The target is a Macro domain-containing protein from Naegleria.

Target sequence: MRSSMMNAVGKESVLLLEHIFKSDHGKQLVLQVRKGDLTMEKVDAIVNAANGRLQHMSGLAGAIVKNGGQSIQIESNKIIKQLGRELENGEVVETTNGDLPCKIIFHAVGPIWSSFKSKSSPVGTEQEDFELSMCVEASLTKAIEKGFSSLSIPAISSGIFGYPKDRCAKVLFNTVEQFFKENKDKIPMDRLEVRFTNFDDETCNIFSNEFKSRY

Starting minibinder sequence: SDEEIEDYEDQLEFIEEEQEFLRALRNALKGNPEAEEQRELIEVSIADYQEGREEVEALLAALR

In silico complex, binder last:
């Protein structure tokens, strides 16, 4: 029911809210909040909420391989072997899209919020915020470098990794805003569409509320 | 191939480690009413990994 429910719909996400950042030189970043199945997005790139070993077996990562095929996992395994280590929090790598309608998948390794690794530090800190912002910034940078005009990003780390959904939203919005300020003149084809796409109503409502508080 | 077998063996090791981590995380969140959704997602994920383990074991058996 879990991953297969997302496949059964087969439908592009529904636009909930949209804001347009404009530069003095006619470049636009179009920021959207959407509800839907990220694996069905017709965009240049989607961002996977990945683990550091790029083993895509559960949640969004599992759905990506289920819907896109084993070539995604095979390529992920090659990346880890070539690297000779796990990816660190904040790192982003790319693979084939397999059979998915996007062109490329960016695998972003987000932080674990409730630091189970340290029992003396039971909650996240500014370090986790920074690592999450690195995931988003690196994904946006990769999209520009590849000449892409659209990218879809989920609420990275907000599921099993325990990142509070409202804090996750704030980091993602802040990162996109700062990215535009610093990179607006590098946007290819005059327009970059950035989607915050989430499946469940709770996450979508939280992102919509954050959007409305800003624009 | 020997590369495929190694990849599947590595996947089984990861699955075992990840299920152990998920069970420990679930136990650490026990009794926390604000973590109910997170615990539910963890339960789903443990089941997903169990399914994955069974699939990889079958693939590995077919190669041997």
């Amino acid at each position: 029911m879990r991953s297969s429910m997302m496949n059964a719909v087969g439908k592009e996400s529904v636009l909930l809210l949209e804001h347009i950042f404009k530069s003095d030189h006619g470049k636009q970043l179009v920021l959207q909040v959407r509800k839907g199945d990220l694996t069905m997005e017709k965009v240049d790139a989607i961002v996977n909420a990945a683990n550091g070993r790029l083993q895509h077996m559960s949640g969004l990562a599992g759905a990506i391989v289920k819907n896109g095929g084993q070539s995604i996992q095979i390529e992920s395994n090659k990346i880890i072997k070539q690297l000779g280590r796990e990816l660190e929090n904040g790192e982003v790598v790319e693979t084939t899209n397999g059979d998915l309608p996007c062109k490329i998948i960016f695998h972003a390794v987000g932080p674990i919020w409730s630091s189970f690794k340290s029992k003396s530090s039971p909650v996240g800190t500014e370090q986790e915020d920074f690592e999450l912002s690195m995931c988003v910034e690196a994904s946006l940078t990769k999209a520009i470098e590849k000449g892409f005009s659209s990218l879809s990003i989920p609420a990275i780390s907000s599921g099993i990794f325990g990142y509070p959904k409202d804090r996750c939203a704030k980091v993602l919005f802040n990162t996109v805003e700062q990215f535009f300020k610093e990179n607006k003149d590098k946007i290819p084809m005059d327009r970059l569409e950035v989607r915050f796409t989430n499946f469940d109503d709770e996450t979508c409502n939280i992102f919509s509320n954050e959007f409305k508080s800003r624009y | 191939s020997d590369e495929e077998i190694e990849d599947y063996e590595d996947q089984l090791e990861f699955i075992e480690e990840e299920q152990e981590f998920l069970r420990a995380l679930r136990n650490a969140l026990k009794g926390n009413p604000e973590a109910e959704e997170q615990r539910e997602l963890i339960e789903v994920s443990i089941a997903d990994y169990q399914e994955g383990r069974e699939e990889v074991e079958a693939l590995l058996a077919a190669l041997r």

All structures and outcomes described here come from computational prediction rather than measurement, and real binding may differ.

The first round pairs Q38F with D48Q, which seem not to matter for predicted binding. On the binder's second helix, Gln38 hydrogen-bonds to the backbone of target Ile160. Phenylalanine gives up that bond but still lies against the target's Ile160 and Gly162 and also reaches Phe116. Further along the helix, Gln48 trades the aspartate's hydrogen bond to target Ser58 for one to the backbone of Gly59. The exchanges may roughly cancel, and the starting design remains the template for further mutations.

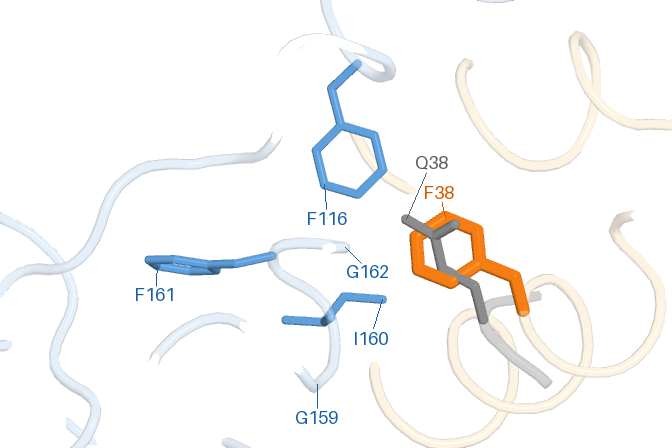
Q38F beside target Phe116, Ile160 and Gly162, with the old side chain in gray, the new one in orange and target residues in blue. In every panel, a dashed line is a polar contact in that particular model; the description keeps to bonds found in a majority of the models.

With R23E introduced, the binder's predicted affinity rises. Position 23, on the first helix, makes no steady contact with the target as either arginine or glutamate. Elsewhere, binder Asp7 settles against target Asn77 and binder Leu41 and Ser45 against target Ile160, while binder Gln11 loses touch with target Met57. The charge reversal may act indirectly, but no local contact explains the gain. Glu23 joins the template.

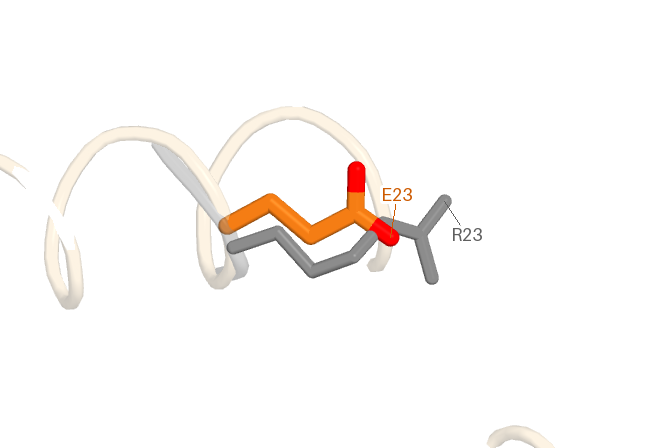
R23E, with no target residue close enough to be drawn.

The next round makes I15G, with no net effect expected on binding. Ile15, on the first helix, rests on target Met57, which glycine hardly reaches. Binder Gln11 regains contact with that methionine and binder Glu3 forms a salt bridge with target Lys81, perhaps offsetting this and other lost contacts. The template keeps Ile15.

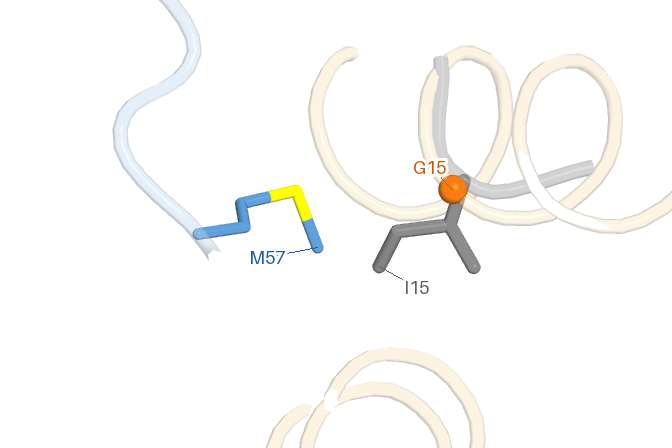
I15G beside target Met57.

For E13A, the computed verdict is neutral. Glu13 of the first helix only grazes target Arg53, and alanine has no lasting contact. Opposite charges in such loose proximity apparently contribute little, and the template is unchanged.

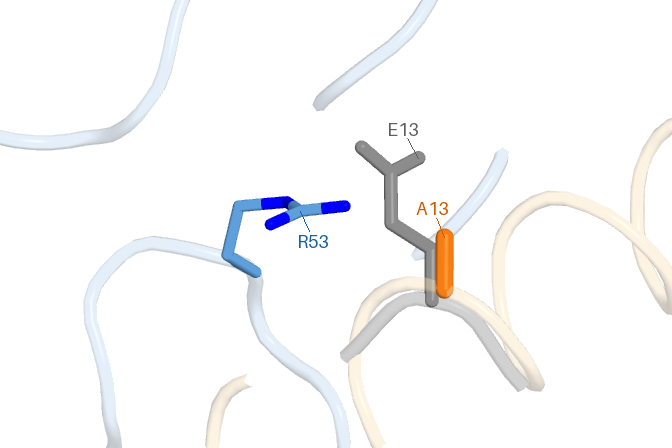
E13A beside target Arg53.

Evaluated together, Q11Y, E13P and Y49F neither help nor hurt modelled binding. On the first helix, Tyr11 gives up the glutamine's hydrogen bond to target Gln55 and leans on Asn77, while Pro13, a residue that tends to distort helices, makes no steady contact. On the second helix, Phe49 keeps the tyrosine's packing against target Met57 and Ser58 and adds Gln55. The binder shifts, and its Asp10 takes over from Asp7 in pairing with target Lys81. None of these mutations is kept.

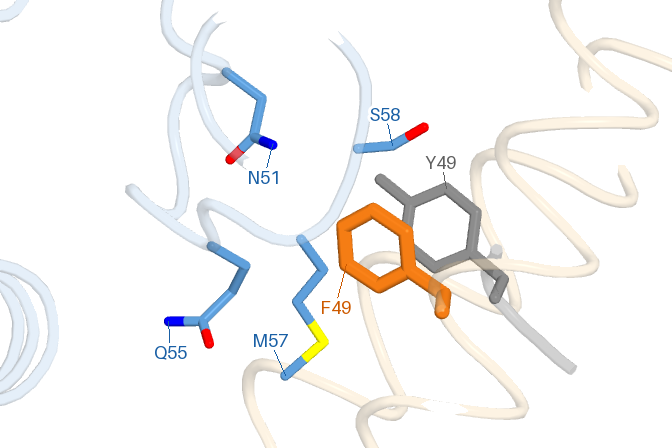
Y49F among target Asn51, Gln55, Met57 and Ser58.

The upshot of Q11W with Q38R is improved predicted binding. Trp11 preserves the hydrogen bond to target Gln55 and spreads its broad ring over Met57, Gln73 and Asn77. Where Gln38 bonds to the backbone of target Ile160, Arg38 bonds to that of Phe161 as well and lies along Ile160 and Gly162. Arginine's long reach and hydrogen-bond donors are well suited to the exposed carbonyls of a loop. The round cannot divide the credit, and both mutations enter the template.

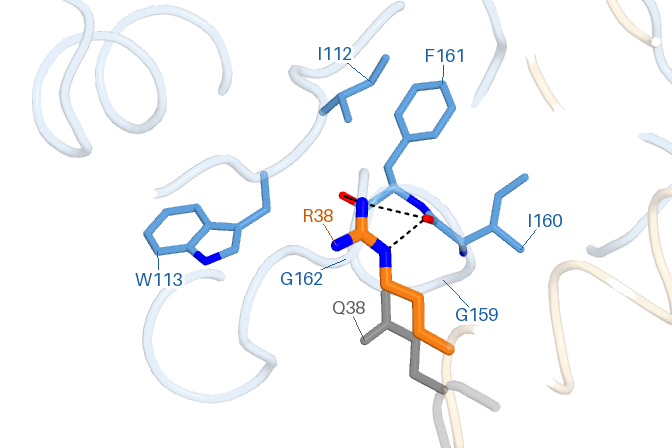
Q38R beside the target loop from Gly159 to Gly162.

The combination I15Q, R38N and Y49F appears to hurt predicted binding severely. In the template, Ile15 covers target Met57, Arg38 holds the target's Ile160 loop, and Tyr49 now hydrogen-bonds to target Asn51 and the backbone of Gln55. The mutations make the first side chain polar, shorten the second and strip the hydroxyl from the third. The variant cannot be placed reliably on the target, so its contacts are unknown and no single mutation can be blamed. The template stands.

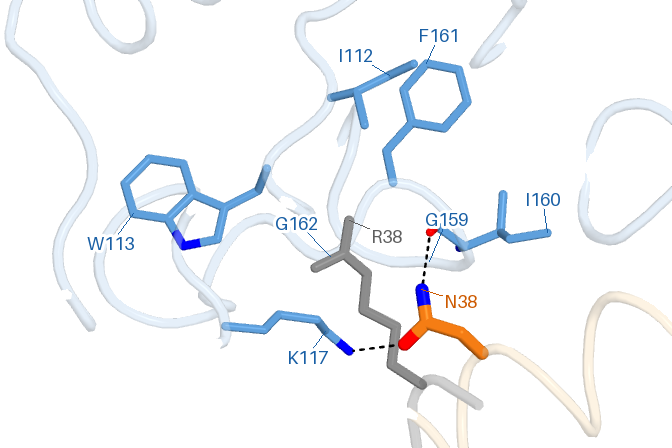
R38N with target Ile112, Trp113 and the loop from Gly159 to Gly162.

Once F14W, E17A and R53K are introduced into the binder, computed affinity increases. Trp14, on the first helix, retains the phenylalanine's contacts with target Gln55, Asn77 and Ile80 and extends to Lys81. Ala17 forfeits a salt bridge with target Arg53 but still touches it, and neighbouring binder Glu18 comes to rest on target Arg53 and Gln55. The binder's own position 53, on the second helix, merely brushes target Met57 before and after. Wider aromatic coverage is a plausible cause, though it is not isolated. All three mutations are carried forward.

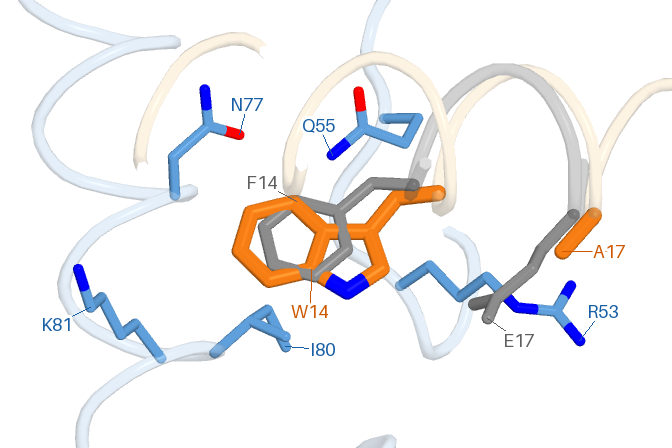
F14W and E17A with target Arg53, Gln55, Asn77, Ile80 and Lys81.

The binder is next changed by L29I, and no net effect on binding is predicted. Leu29, late in the first helix, touches target Ser115, whereas isoleucine makes no steady contact. This meeting of a hydrocarbon side chain with a small polar residue seems to be worth little. Leu29 stays in the template.

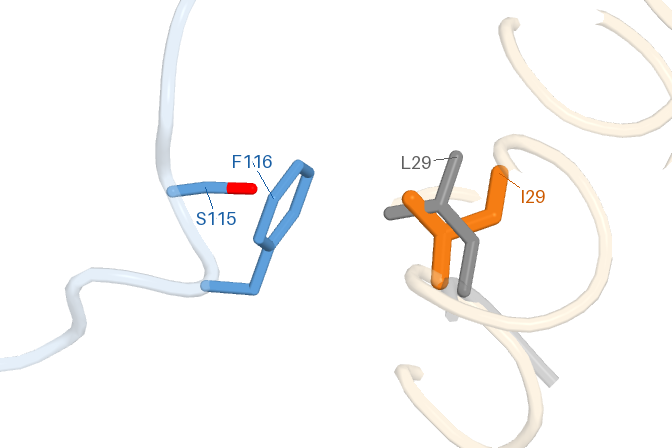
L29I near target Ser115 and Phe116.

On L29M with Y49G, the verdict is a loss of predicted binding. Met29 lets go of target Ser115. Gly49 barely reaches target Met57, losing the tyrosine's packing across Gln55, Met57 and Ser58 and its hydrogen bonds to Asn51 and Gln55. Binder Glu18 picks up target Asn51 and Met57, evidently without making up the difference. Since L29I sheds the serine contact harmlessly, the missing ring is the likelier cause, perhaps compounded by glycine's low helix propensity. Neither mutation is adopted.

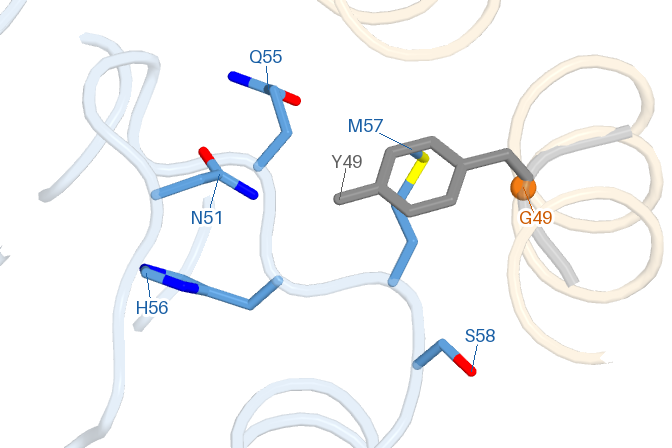
Y49G among target Asn51, Gln55, Met57 and Ser58.

Binding is then modelled for I15F, R38E and Y49N, which hurt it greatly. No dependable arrangement of the complex emerges, so only the old contacts offer clues. Glutamate cannot donate the hydrogen bonds that Arg38 gives to the backbone of target Ile160 and Phe161. Asparagine lacks the ring that Tyr49 lays over target Met57 and Ser58, and phenylalanine adds bulk where Ile15 meets the same methionine. Any of these may contribute, and the template is retained.

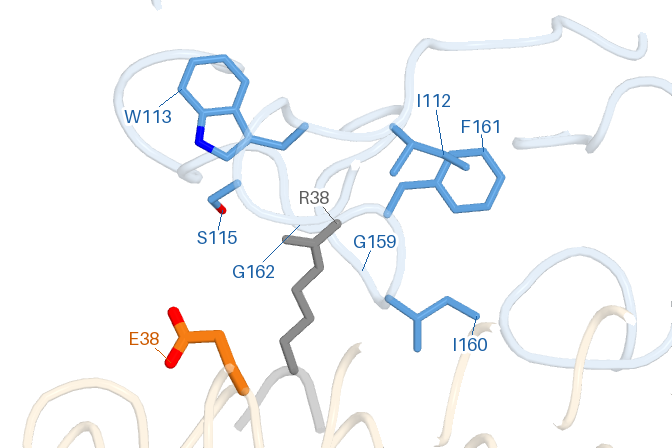
R38E with target Ser115 and the loop from Gly159 to Gly162.

Taken together, W11Q and E16G leave predicted binding about the same. Gln11 loses the tryptophan's contacts with target Met57 and Gln73, but hydrogen-bonds to both Gln55 and Asn77. Position 16, also on the first helix, has no steady target contact in either form. Polar bonding thus seems able to replace aromatic packing at position 11, which hints that Arg38 matters more in the earlier gain from Q11W and Q38R. The template keeps Trp11 and Glu16.

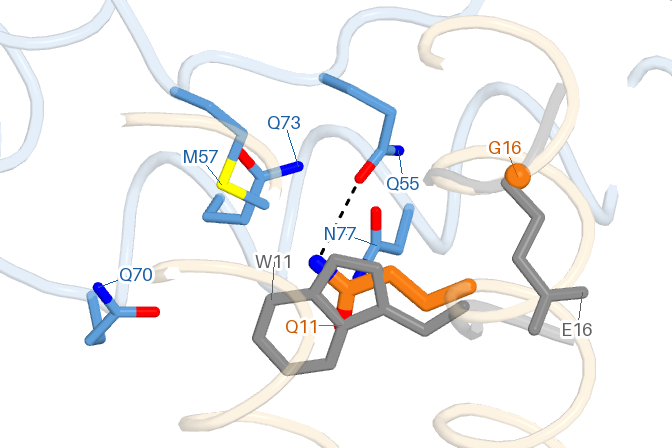
W11Q and E16G with target Gln55, Met57, Gln73 and Asn77.

The set F21R, A28E and R38L looks very damaging to computed binding. On the first helix, Phe21 nestles against target Ile112 and Phe161. Arginine there keeps the former contact and bonds to the backbone of target Ile160, but the aromatic pairing is gone. Glu28 finds no steady partner where alanine skims target Phe116, and Leu38, lacking arginine's hydrogen bonds, only grazes target Gly159. The binder shifts, and even its distant Trp11 loses its packing. Disturbing this end of the interface may unsettle the whole, and the mutations are discarded.

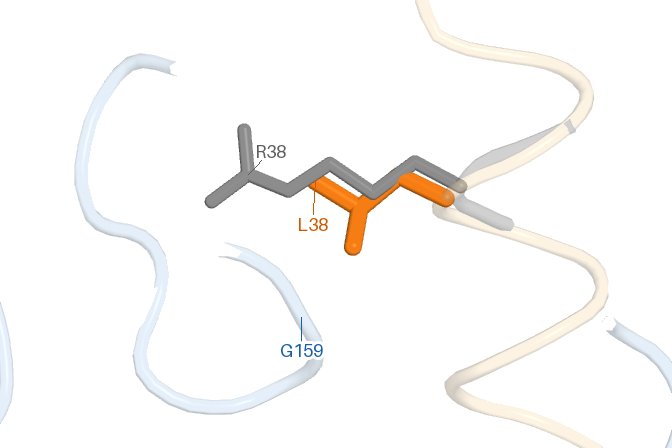
R38L near target Gly159, with the old binder laid onto the new pose.

With W11K, A28Y and Y49F in place, expected affinity falls sharply. Lys11 keeps a hydrogen bond to target Gln55 but none of the tryptophan's packing, while Tyr28 gains a bond to target Ser115. Phe49 still covers target Met57 and Ser58 but loses its hold on Asn51 and Gln55. The binder moves, drawing its Trp14 away from target Asn77, Ile80 and Lys81. Y49F also appears in a neutral round, on a template whose Tyr49 lacks those hydrogen bonds, so any cost of removing the hydroxyl probably depends on context. The template does not change.

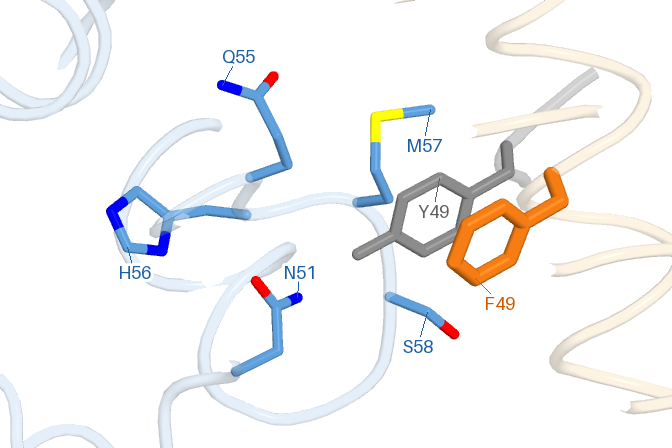
Y49F with target Asn51 and the loop from Gln55 to Ser58.

A round evaluating W14Y and R38Y finds that they weaken predicted binding. Tyr14 holds on to target Gln55, Asn77 and Ile80 but falls short of Lys81. Tyr38 touches target Gly162, without the arginine's hydrogen bonds to Ser115 and the loop backbone. Both positions surrender contacts, so either may be responsible, and Trp14 and Arg38 remain.

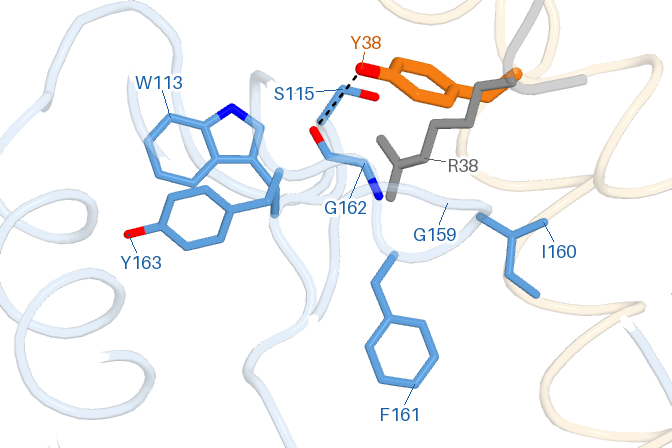
R38Y with target Ser115 and residues Gly159 to Tyr163.

The best design overall carries R23E, Q11W, Q38R, F14W, E17A and R53K. It is predicted to bind far better than the starting design, and its interface is modelled with confidence.

Final sequence: SDEEIEDYEDWLEWIEAEQEFLEALRNALKGNPEAEERRELIEVSIADYQEGKEEVEALLAALR

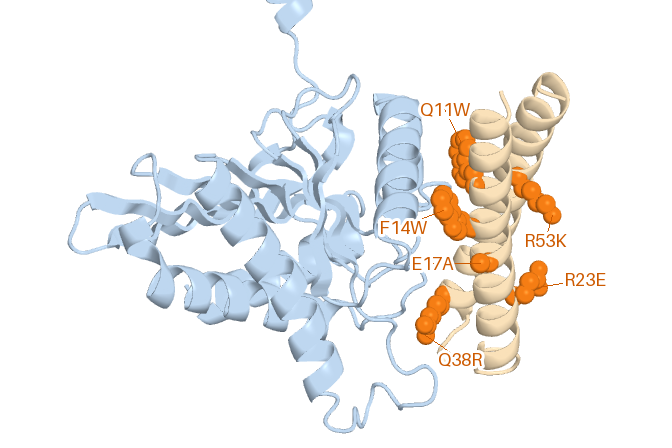
The final complex, with the target in pale blue, the binder in pale orange and the side chains that differ from the start as orange spheres.

The predictions favor a binder that holds several patches of this target at once. At the target loop from Gly159 to Gly162, they favor a long hydrogen-bond donor, arginine, at binder position 38, with binder Phe21 against target Ile112 and Phe161. Around target Asn51, Gln55, Met57 and Ser58, they favor binder Tyr49, which supplies both a ring and a hydroxyl. Along the target helix bearing Asn77, Ile80 and Lys81, they favor a large aromatic at binder position 14, supported by tryptophan or glutamine at 11. Binder Glu23 is preferred to arginine despite making no steady contact, while positions 13, 15, 16 and 29 each tolerate some change.

The changes to avoid are removing the ring at position 49 and replacing Arg38 with a short, acidic, aliphatic or aromatic residue. Because those losses all arise in combined mutations, the firmest warning from the predictions is against disturbing several anchoring side chains together.